The binding site on this bacterial protein, a type IV restriction endonuclease Mrr domain-containing protein, poses a problem of mixed chemistry. Leucines, methionines and a tryptophan form a greasy surface across helices and loops, with acidic and basic side chains scattered among them. A binder has to cover the nonpolar parts without stranding the charges.

Target sequence: MNRRWGELANKMGTLVEDLVAPSLPRIVREVLGQEVADLSVWRKRKLKDGRTWEFDAIAITEGQQVGLNSTKSSLRSADVDHLVTKEVAAFREFFPEYAHYPVVGILASLAVEESVLNYAERQGLVVLGVGDELMEIKNRPGFTLKFW

Starting binder, a 68-residue minibinder: GEAARRAFLRALRAAYQEAINILEVVREKLAKTTEPGYRGVKPRLQAQVEQNLKDLRQDLAETERELA

Computed backbone of the complex, before any changes:
């Protein structure tokens, strides 16, 4: 029975990642007012000590800023925590050439509960969902973007 | 037990239906988008959405038969 849940989650997650990546240049332009100079999707890096990390998408801007995207089929509060407490730091460790660039966090999902959206906004994250554009910023007026 | 099994199947049915509803919206928006980032990949993404919808509808129908 749990196999069917796992298959649903995996299939939807893969599709939503493919849907989000093409929108990221526009999203970064809307959020940061900058053109994306380098977009990596499904970027894996391995350190000399053998540790690896996979990043869903990394957008490097012409103004030397980073949009760090994590994509889930359904967004949970743990996903917000993971981006804030783990992924930003991992990015700087795994990509030291960009460690001094300011980072903004971007969470993308097809489904997000209001409470999780509120939490992501309190953490200063951009949240993407389906809207009038295929992928659309869901943050409400008064949201304050955090730079790491 | 049987009650736990049926509760699980009802939750799975709801999840399949929600996924179908979301992908029907995605299909509409994907067809309409003129955003440049999608230009080279739109046909592949449309095929992925259609295949996922087909699979989800089959899964939903199977789950409904299991609940009947």

All structures and binding effects here are computed predictions, not measurements.

The binder has two helices joined by a loop. Its first helix runs from target M1 and W5 past M12 to L19 and L134, and its loop sits by target P22, S23 and R26. The second helix returns along target L15, forming salt bridges with D18, K11 and R4. Substitutions always refer to the binder, and each variant is compared with the template, the best design up to that point.

## Variant 1: A11L

A11L is computed to be about neutral. Binder A11, in the first helix, only grazes target W5, and leucine does the same. The larger side chain finds no real packing against the indole, so the template keeps alanine.

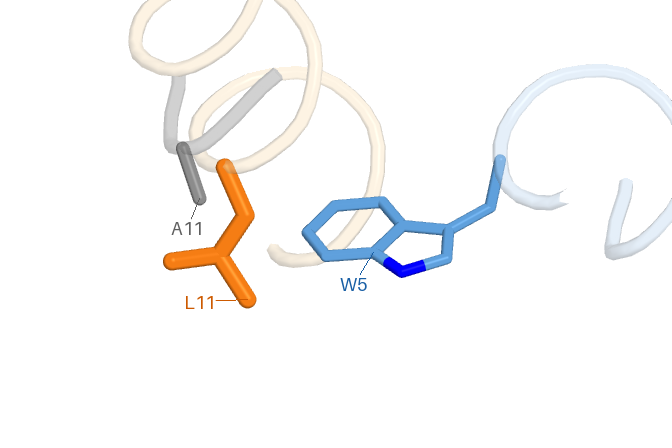
A11L beside target W5, with the old side chain in gray, the new one in orange and target residues in blue. In every panel, a dashed line is a polar contact in that particular model; the discussion ignores those that don't recur across predictions.

## Variant 2: E35K

The calculation shows no real preference for E35K. In the binder loop, E35 forms a salt bridge with target R26 but lies near the like charge of target E133. Lysine reverses the situation, packing against both residues with its positive charge now close to R26. Either charge has one unwelcome neighbor, which may explain the tie. Glutamate stays.

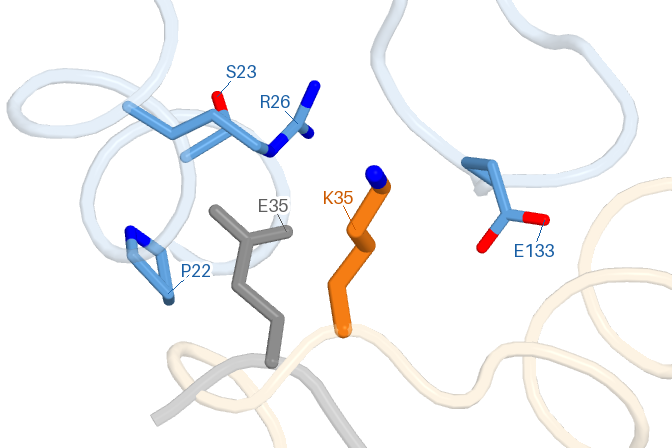
E35K with target P22, S23, R26 and E133.

## Variant 3: L56F

L56F is favored by the calculation. Binder L56, in the second helix, scarcely reaches target L8 and M12, whereas phenylalanine packs against both and against K11. The likely gain is that a broad ring covers a nonpolar patch that leucine leaves loosely filled.

Elsewhere, binder Y16 gains a hydrogen bond to the backbone of target R4, and binder Q48 loses its hydrogen bond to target D18. This variant becomes the template.

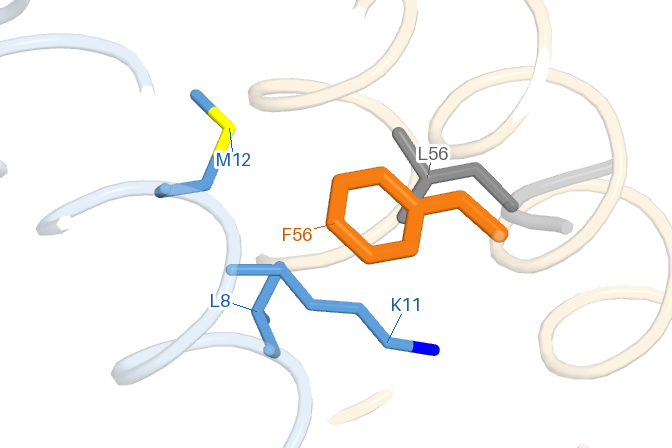
L56F with target L8, K11 and M12.

## Variant 4: F8Y

F8Y is computed to make little difference. Binder F8, early in the first helix, rests on target M1 and W5. Tyrosine keeps the packing on M1 and hydrogen bonds to its backbone, but lets go of W5. The polar gain and nonpolar loss plausibly cancel, and F8 is retained.

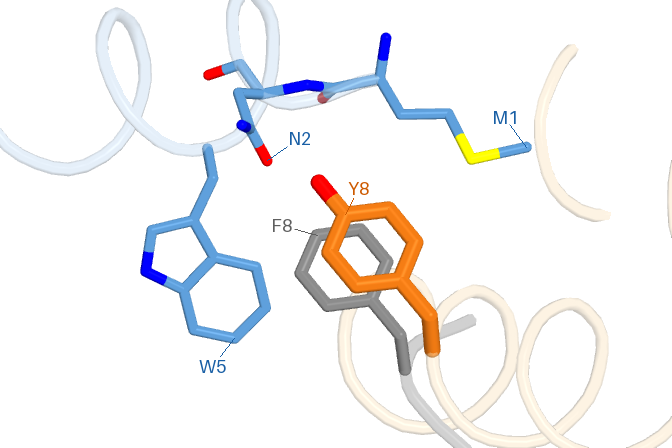
F8Y with target M1, N2 and W5.

## Variant 5: V49P

The calculation strongly disfavors V49P. Binder V49 packs on target L15 from within the second helix, while proline makes no lasting contact. Proline also lacks the amide hydrogen needed for helical hydrogen bonding, so it probably distorts the helix. Consistent with a wider disturbance, binder Y16 loses its hold on target R4 and binder Y38 leaves target S23. Valine stays.

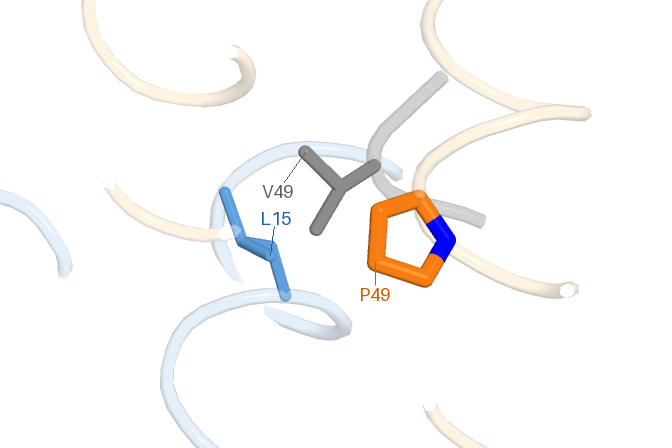
V49P beside target L15.

## Variant 6: E18D

E18D is neither favored nor disfavored by the calculation. Binder E18, in the first helix, brushes target A111, and the shorter aspartate has no persistent target contact. There seems to be little to lose at this peripheral position, and the template is unchanged.

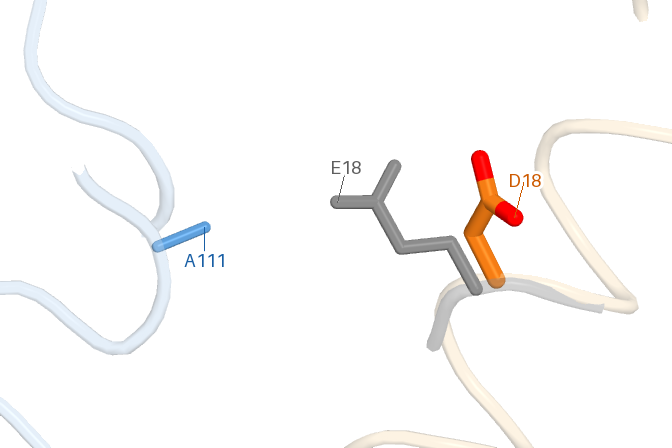
E18D near target A111.

## Variant 7: F56V+T63W

F56V+T63W is computed to be strongly unfavorable. Valine at binder position 56 still touches target L8 but gives up K11 and M12. Farther along the second helix, tryptophan trades the hydrogen bond between binder T63 and target R4 for packing on target M1. Binder F8 and L12 also lose contact with target W5 and R4, respectively.

Removing the ring at 56 is a reasonable suspect given variant 3, but the bulky tryptophan may contribute too. Neither substitution is kept.

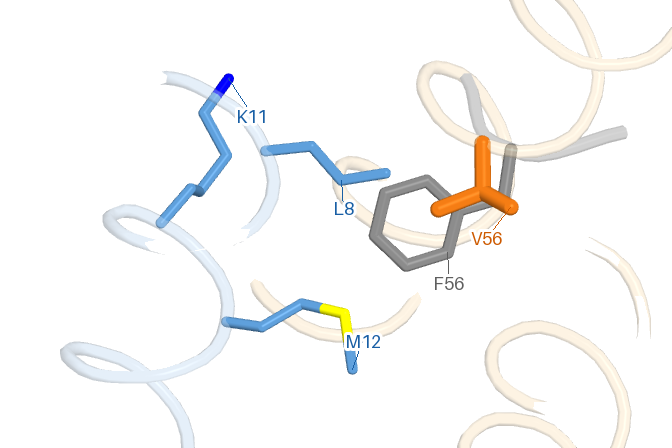
F56V with target L8, K11 and M12.

## Variant 8: A19G+E62F

The calculation disfavors A19G+E62F. Binder A19 packs on target M12 from the first helix, whereas glycine only skims target W5. In the second helix, binder E62 lies against target R4, and phenylalanine finds no stable partner.

Target W5 loses binder F8 and L12 and meets binder E18 and I22 instead, suggesting that the first helix sits differently. Glycine's low helix propensity and the loss of an acid near arginine could both matter. The pair is dropped.

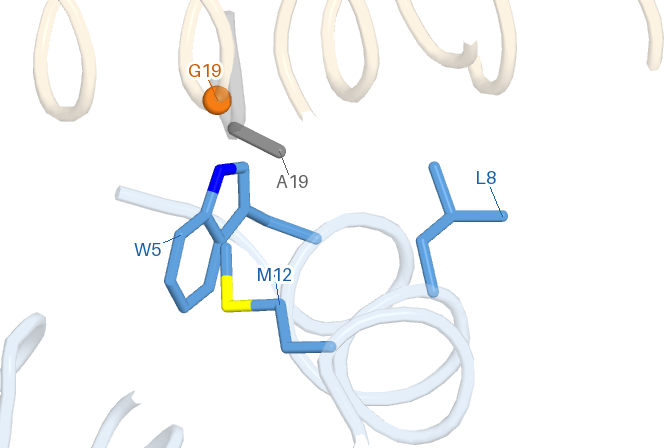
A19G with target W5, L8 and M12.

## Variant 9: F8I+D59Y

For F8I+D59Y, the computed effect is roughly neutral. Isoleucine at binder position 8 keeps target M1 but loses W5. Binder D59, in the second helix, touches target R4 and sits near the like charge of target E7; tyrosine removes that charge and packs on both. Relief at one position could offset lost packing at the other, or both effects could be small. The template stands.

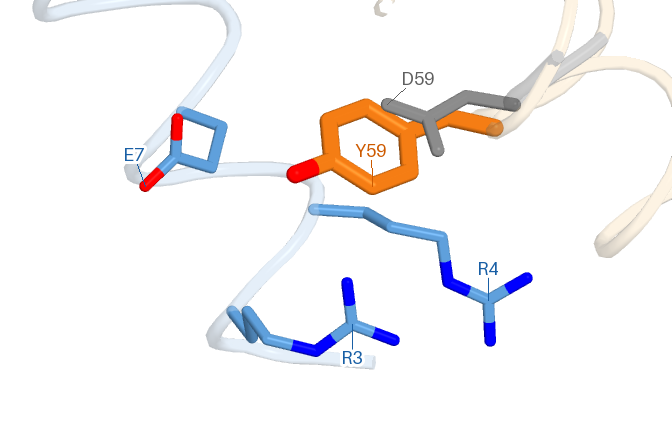
D59Y with target R3, R4 and E7.

## Variant 10: V26L

V26L leaves the calculated outcome essentially unchanged. Binder V26, in the first helix, packs on target L19 and V130, and leucine extends this to target L110. The nonpolar patch evidently accepts either side chain, though the contacts do not explain why the extra reach brings no benefit. Valine is retained.

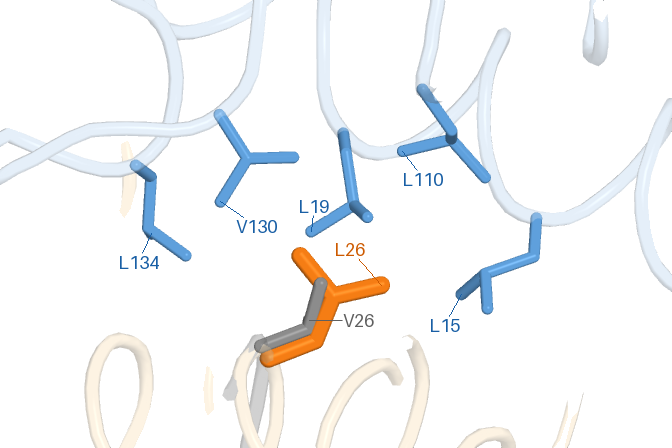
V26L with target L15, L19, L110, V130 and L134.

## Variant 11: L12F+E35D

The calculation rates L12F+E35D about level with the template. Binder L12, in the first helix, packs on target R4 and W5, and phenylalanine adds M1. In the loop, aspartate preserves the salt bridge to target R26, no longer crowds the charge of target E133, and hydrogen bonds to that residue through the backbone.

Binder K29 also gains a salt bridge with target D132. Why these additions yield no net gain is unclear, and neither substitution is adopted here.

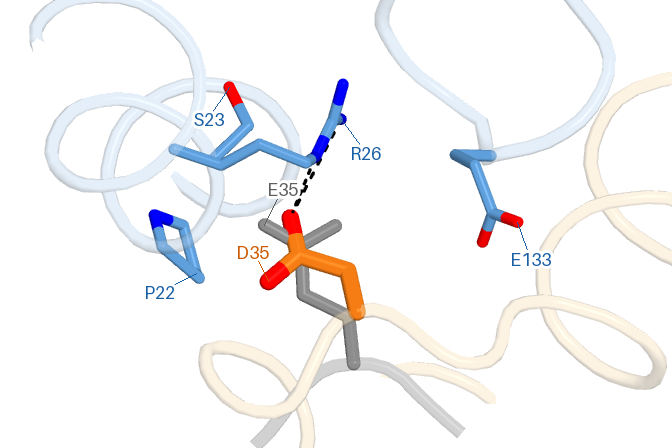
E35D with target P22, S23, R26 and E133.

## Variant 12: L12Y+Y38F

L12Y+Y38F is computed to be unfavorable. Tyrosine at binder position 12 keeps the packing on target R4 and W5 and hydrogen bonds to their backbone. In the loop, binder Y38 hydrogen bonds to the backbone of target L19 while packing on L19, P22, S23 and L134. Phenylalanine loses that bond and the S23 contact. Binder Q48 and V49 also come away from target L15.

The missing hydroxyl may have helped position the loop, but the pairing leaves the cause open. The template keeps L12 and Y38.

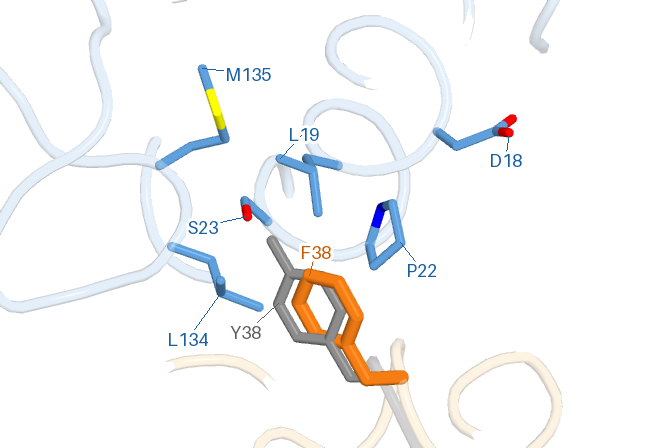
Y38F with target D18, L19, P22, S23, L134 and M135.

## Variant 13: Y16W+Q48P

Y16W+Q48P is disfavored by the calculation. Binder Y16, in the first helix, packs on target R4 and L8 and hydrogen bonds to the R4 backbone; tryptophan keeps only L8. Proline at binder position 48 still touches target L15, as glutamine does, and binder A19 loses target M12.

A proline within the second helix is a plausible culprit, as in variant 5, although the larger ring at 16 could also fit poorly. Both are discarded.

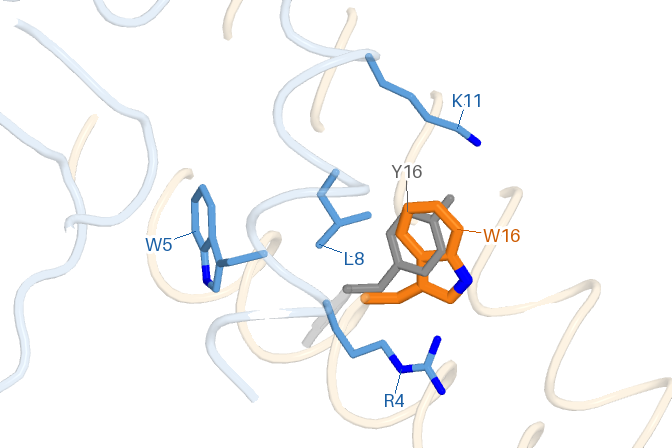
Y16W with target R4, W5, L8 and K11.

## Variant 14: T63V

The calculation is largely indifferent to T63V. Valine resembles threonine in shape but has no hydroxyl, so the hydrogen bond to target R4 gives way to a glancing contact. Binder E62 forms a salt bridge with that arginine, which may compensate. The hydrogen bond appears dispensable, but with no gain, T63 stays.

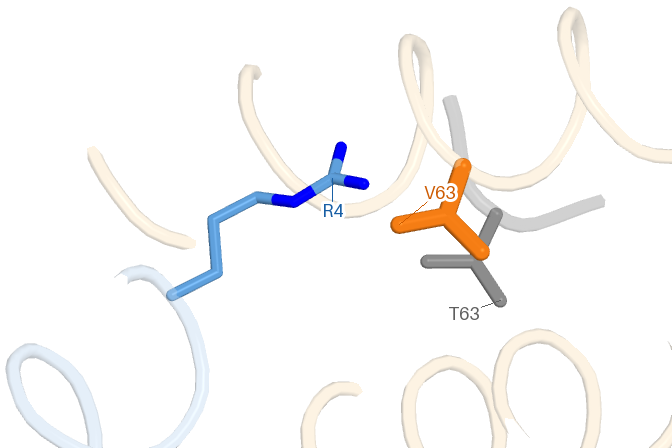
T63V beside target R4.

## Variant 15: K29G

K29G has no appreciable computed effect. Binder K29, late in the first helix, packs on target L134, while glycine makes only faint contact with target D132 and L134. Binder T33 now packs on L134, perhaps making up for the missing side chain. The template keeps lysine.

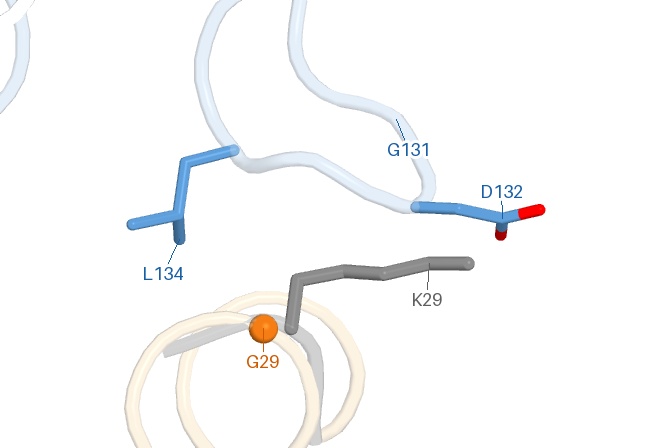
K29G with target G131, D132 and L134.

## Variant 16: Y16L+E35D

Y16L+E35D is computed to be favorable. Leucine at binder position 16 keeps the packing on target L8 and gives up tyrosine's contacts with R4, including the backbone hydrogen bond. Aspartate at 35 maintains the salt bridge to target R26 without the close approach to the charge of target E133. Binder T33 gains a hydrogen bond to E133, and binder N52 packs on target K11 again.

A compact aliphatic side chain may suit target L8, and the shorter acid may ease repulsion. However, E35D brings no net gain alongside L12F, and Y16L is never tested alone, so the credit belongs to the pair. This variant becomes the template.

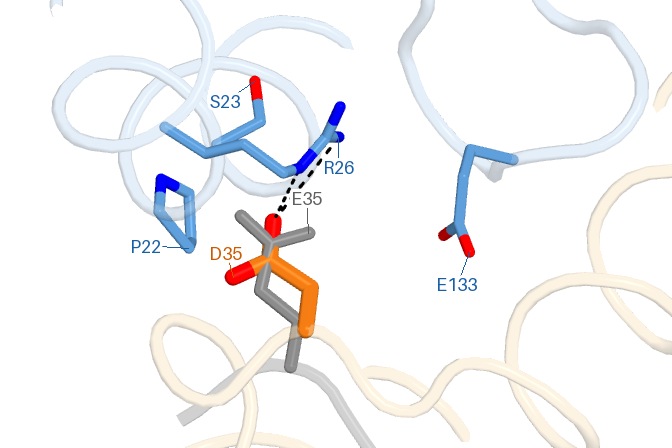
E35D with target P22, S23, R26 and E133.

## Variant 17: E66P

The calculation disfavors E66P. Binder E66, near the end of the second helix, forms a salt bridge with target R4, while proline holds no target contact. Binder T63 also loses its hydrogen bond to R4. Binder D59 and E62 form salt bridges with the arginine instead, yet do not rescue the variant, suggesting that proline's backbone constraint matters alongside the lost charge. E66 is retained.

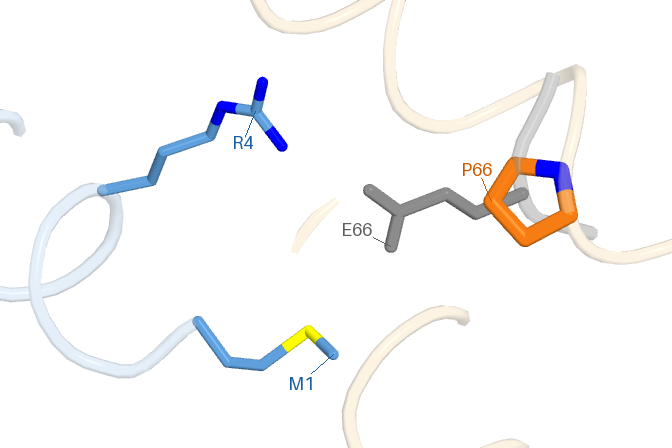
E66P with target M1 and R4.

## The resulting design

The best design overall is variant 16, which carries Y16L+E35D+L56F. The calculation strongly favors it over the starting binder and predicts its interface with confidence.

Final sequence: GEAARRAFLRALRAALQEAINILEVVREKLAKTTDPGYRGVKPRLQAQVEQNLKDFRQDLAETERELA

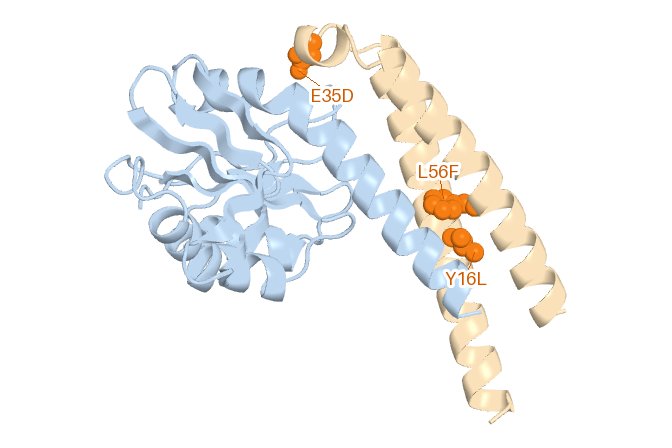
The final complex, with the target in pale blue, the binder in pale orange and side chains that differ from the start as orange spheres.

## What this target wants

The predictions favor a continuous nonpolar face on two intact helices. The clearest preference is for phenylalanine at binder position 56, covering target L8, K11 and M12. Around it, binder L16 meets target L8, binder A19 and L23 meet target M12, and binder V49 meets target L15. Binder positions 8, 12 and 26 also carry nonpolar packing, with some latitude in size.

In the binder loop, the favored design has Y38, whose ring and hydroxyl both engage the target, and a short acid at 35 facing target R26, a choice supported only together with L16. Along the second helix, binder R44, D55 and E66 complement target D18, K11 and R4, though R44 and D55 are never varied.

The calculations argue against proline in the second helix and, less directly because the substitutions come in pairs, against shrinking binder F56 or A19 or removing the Y38 hydroxyl. Extra bulk at binder 11 or 26, or a new hydrogen bond at 8, brings no predicted gain by itself.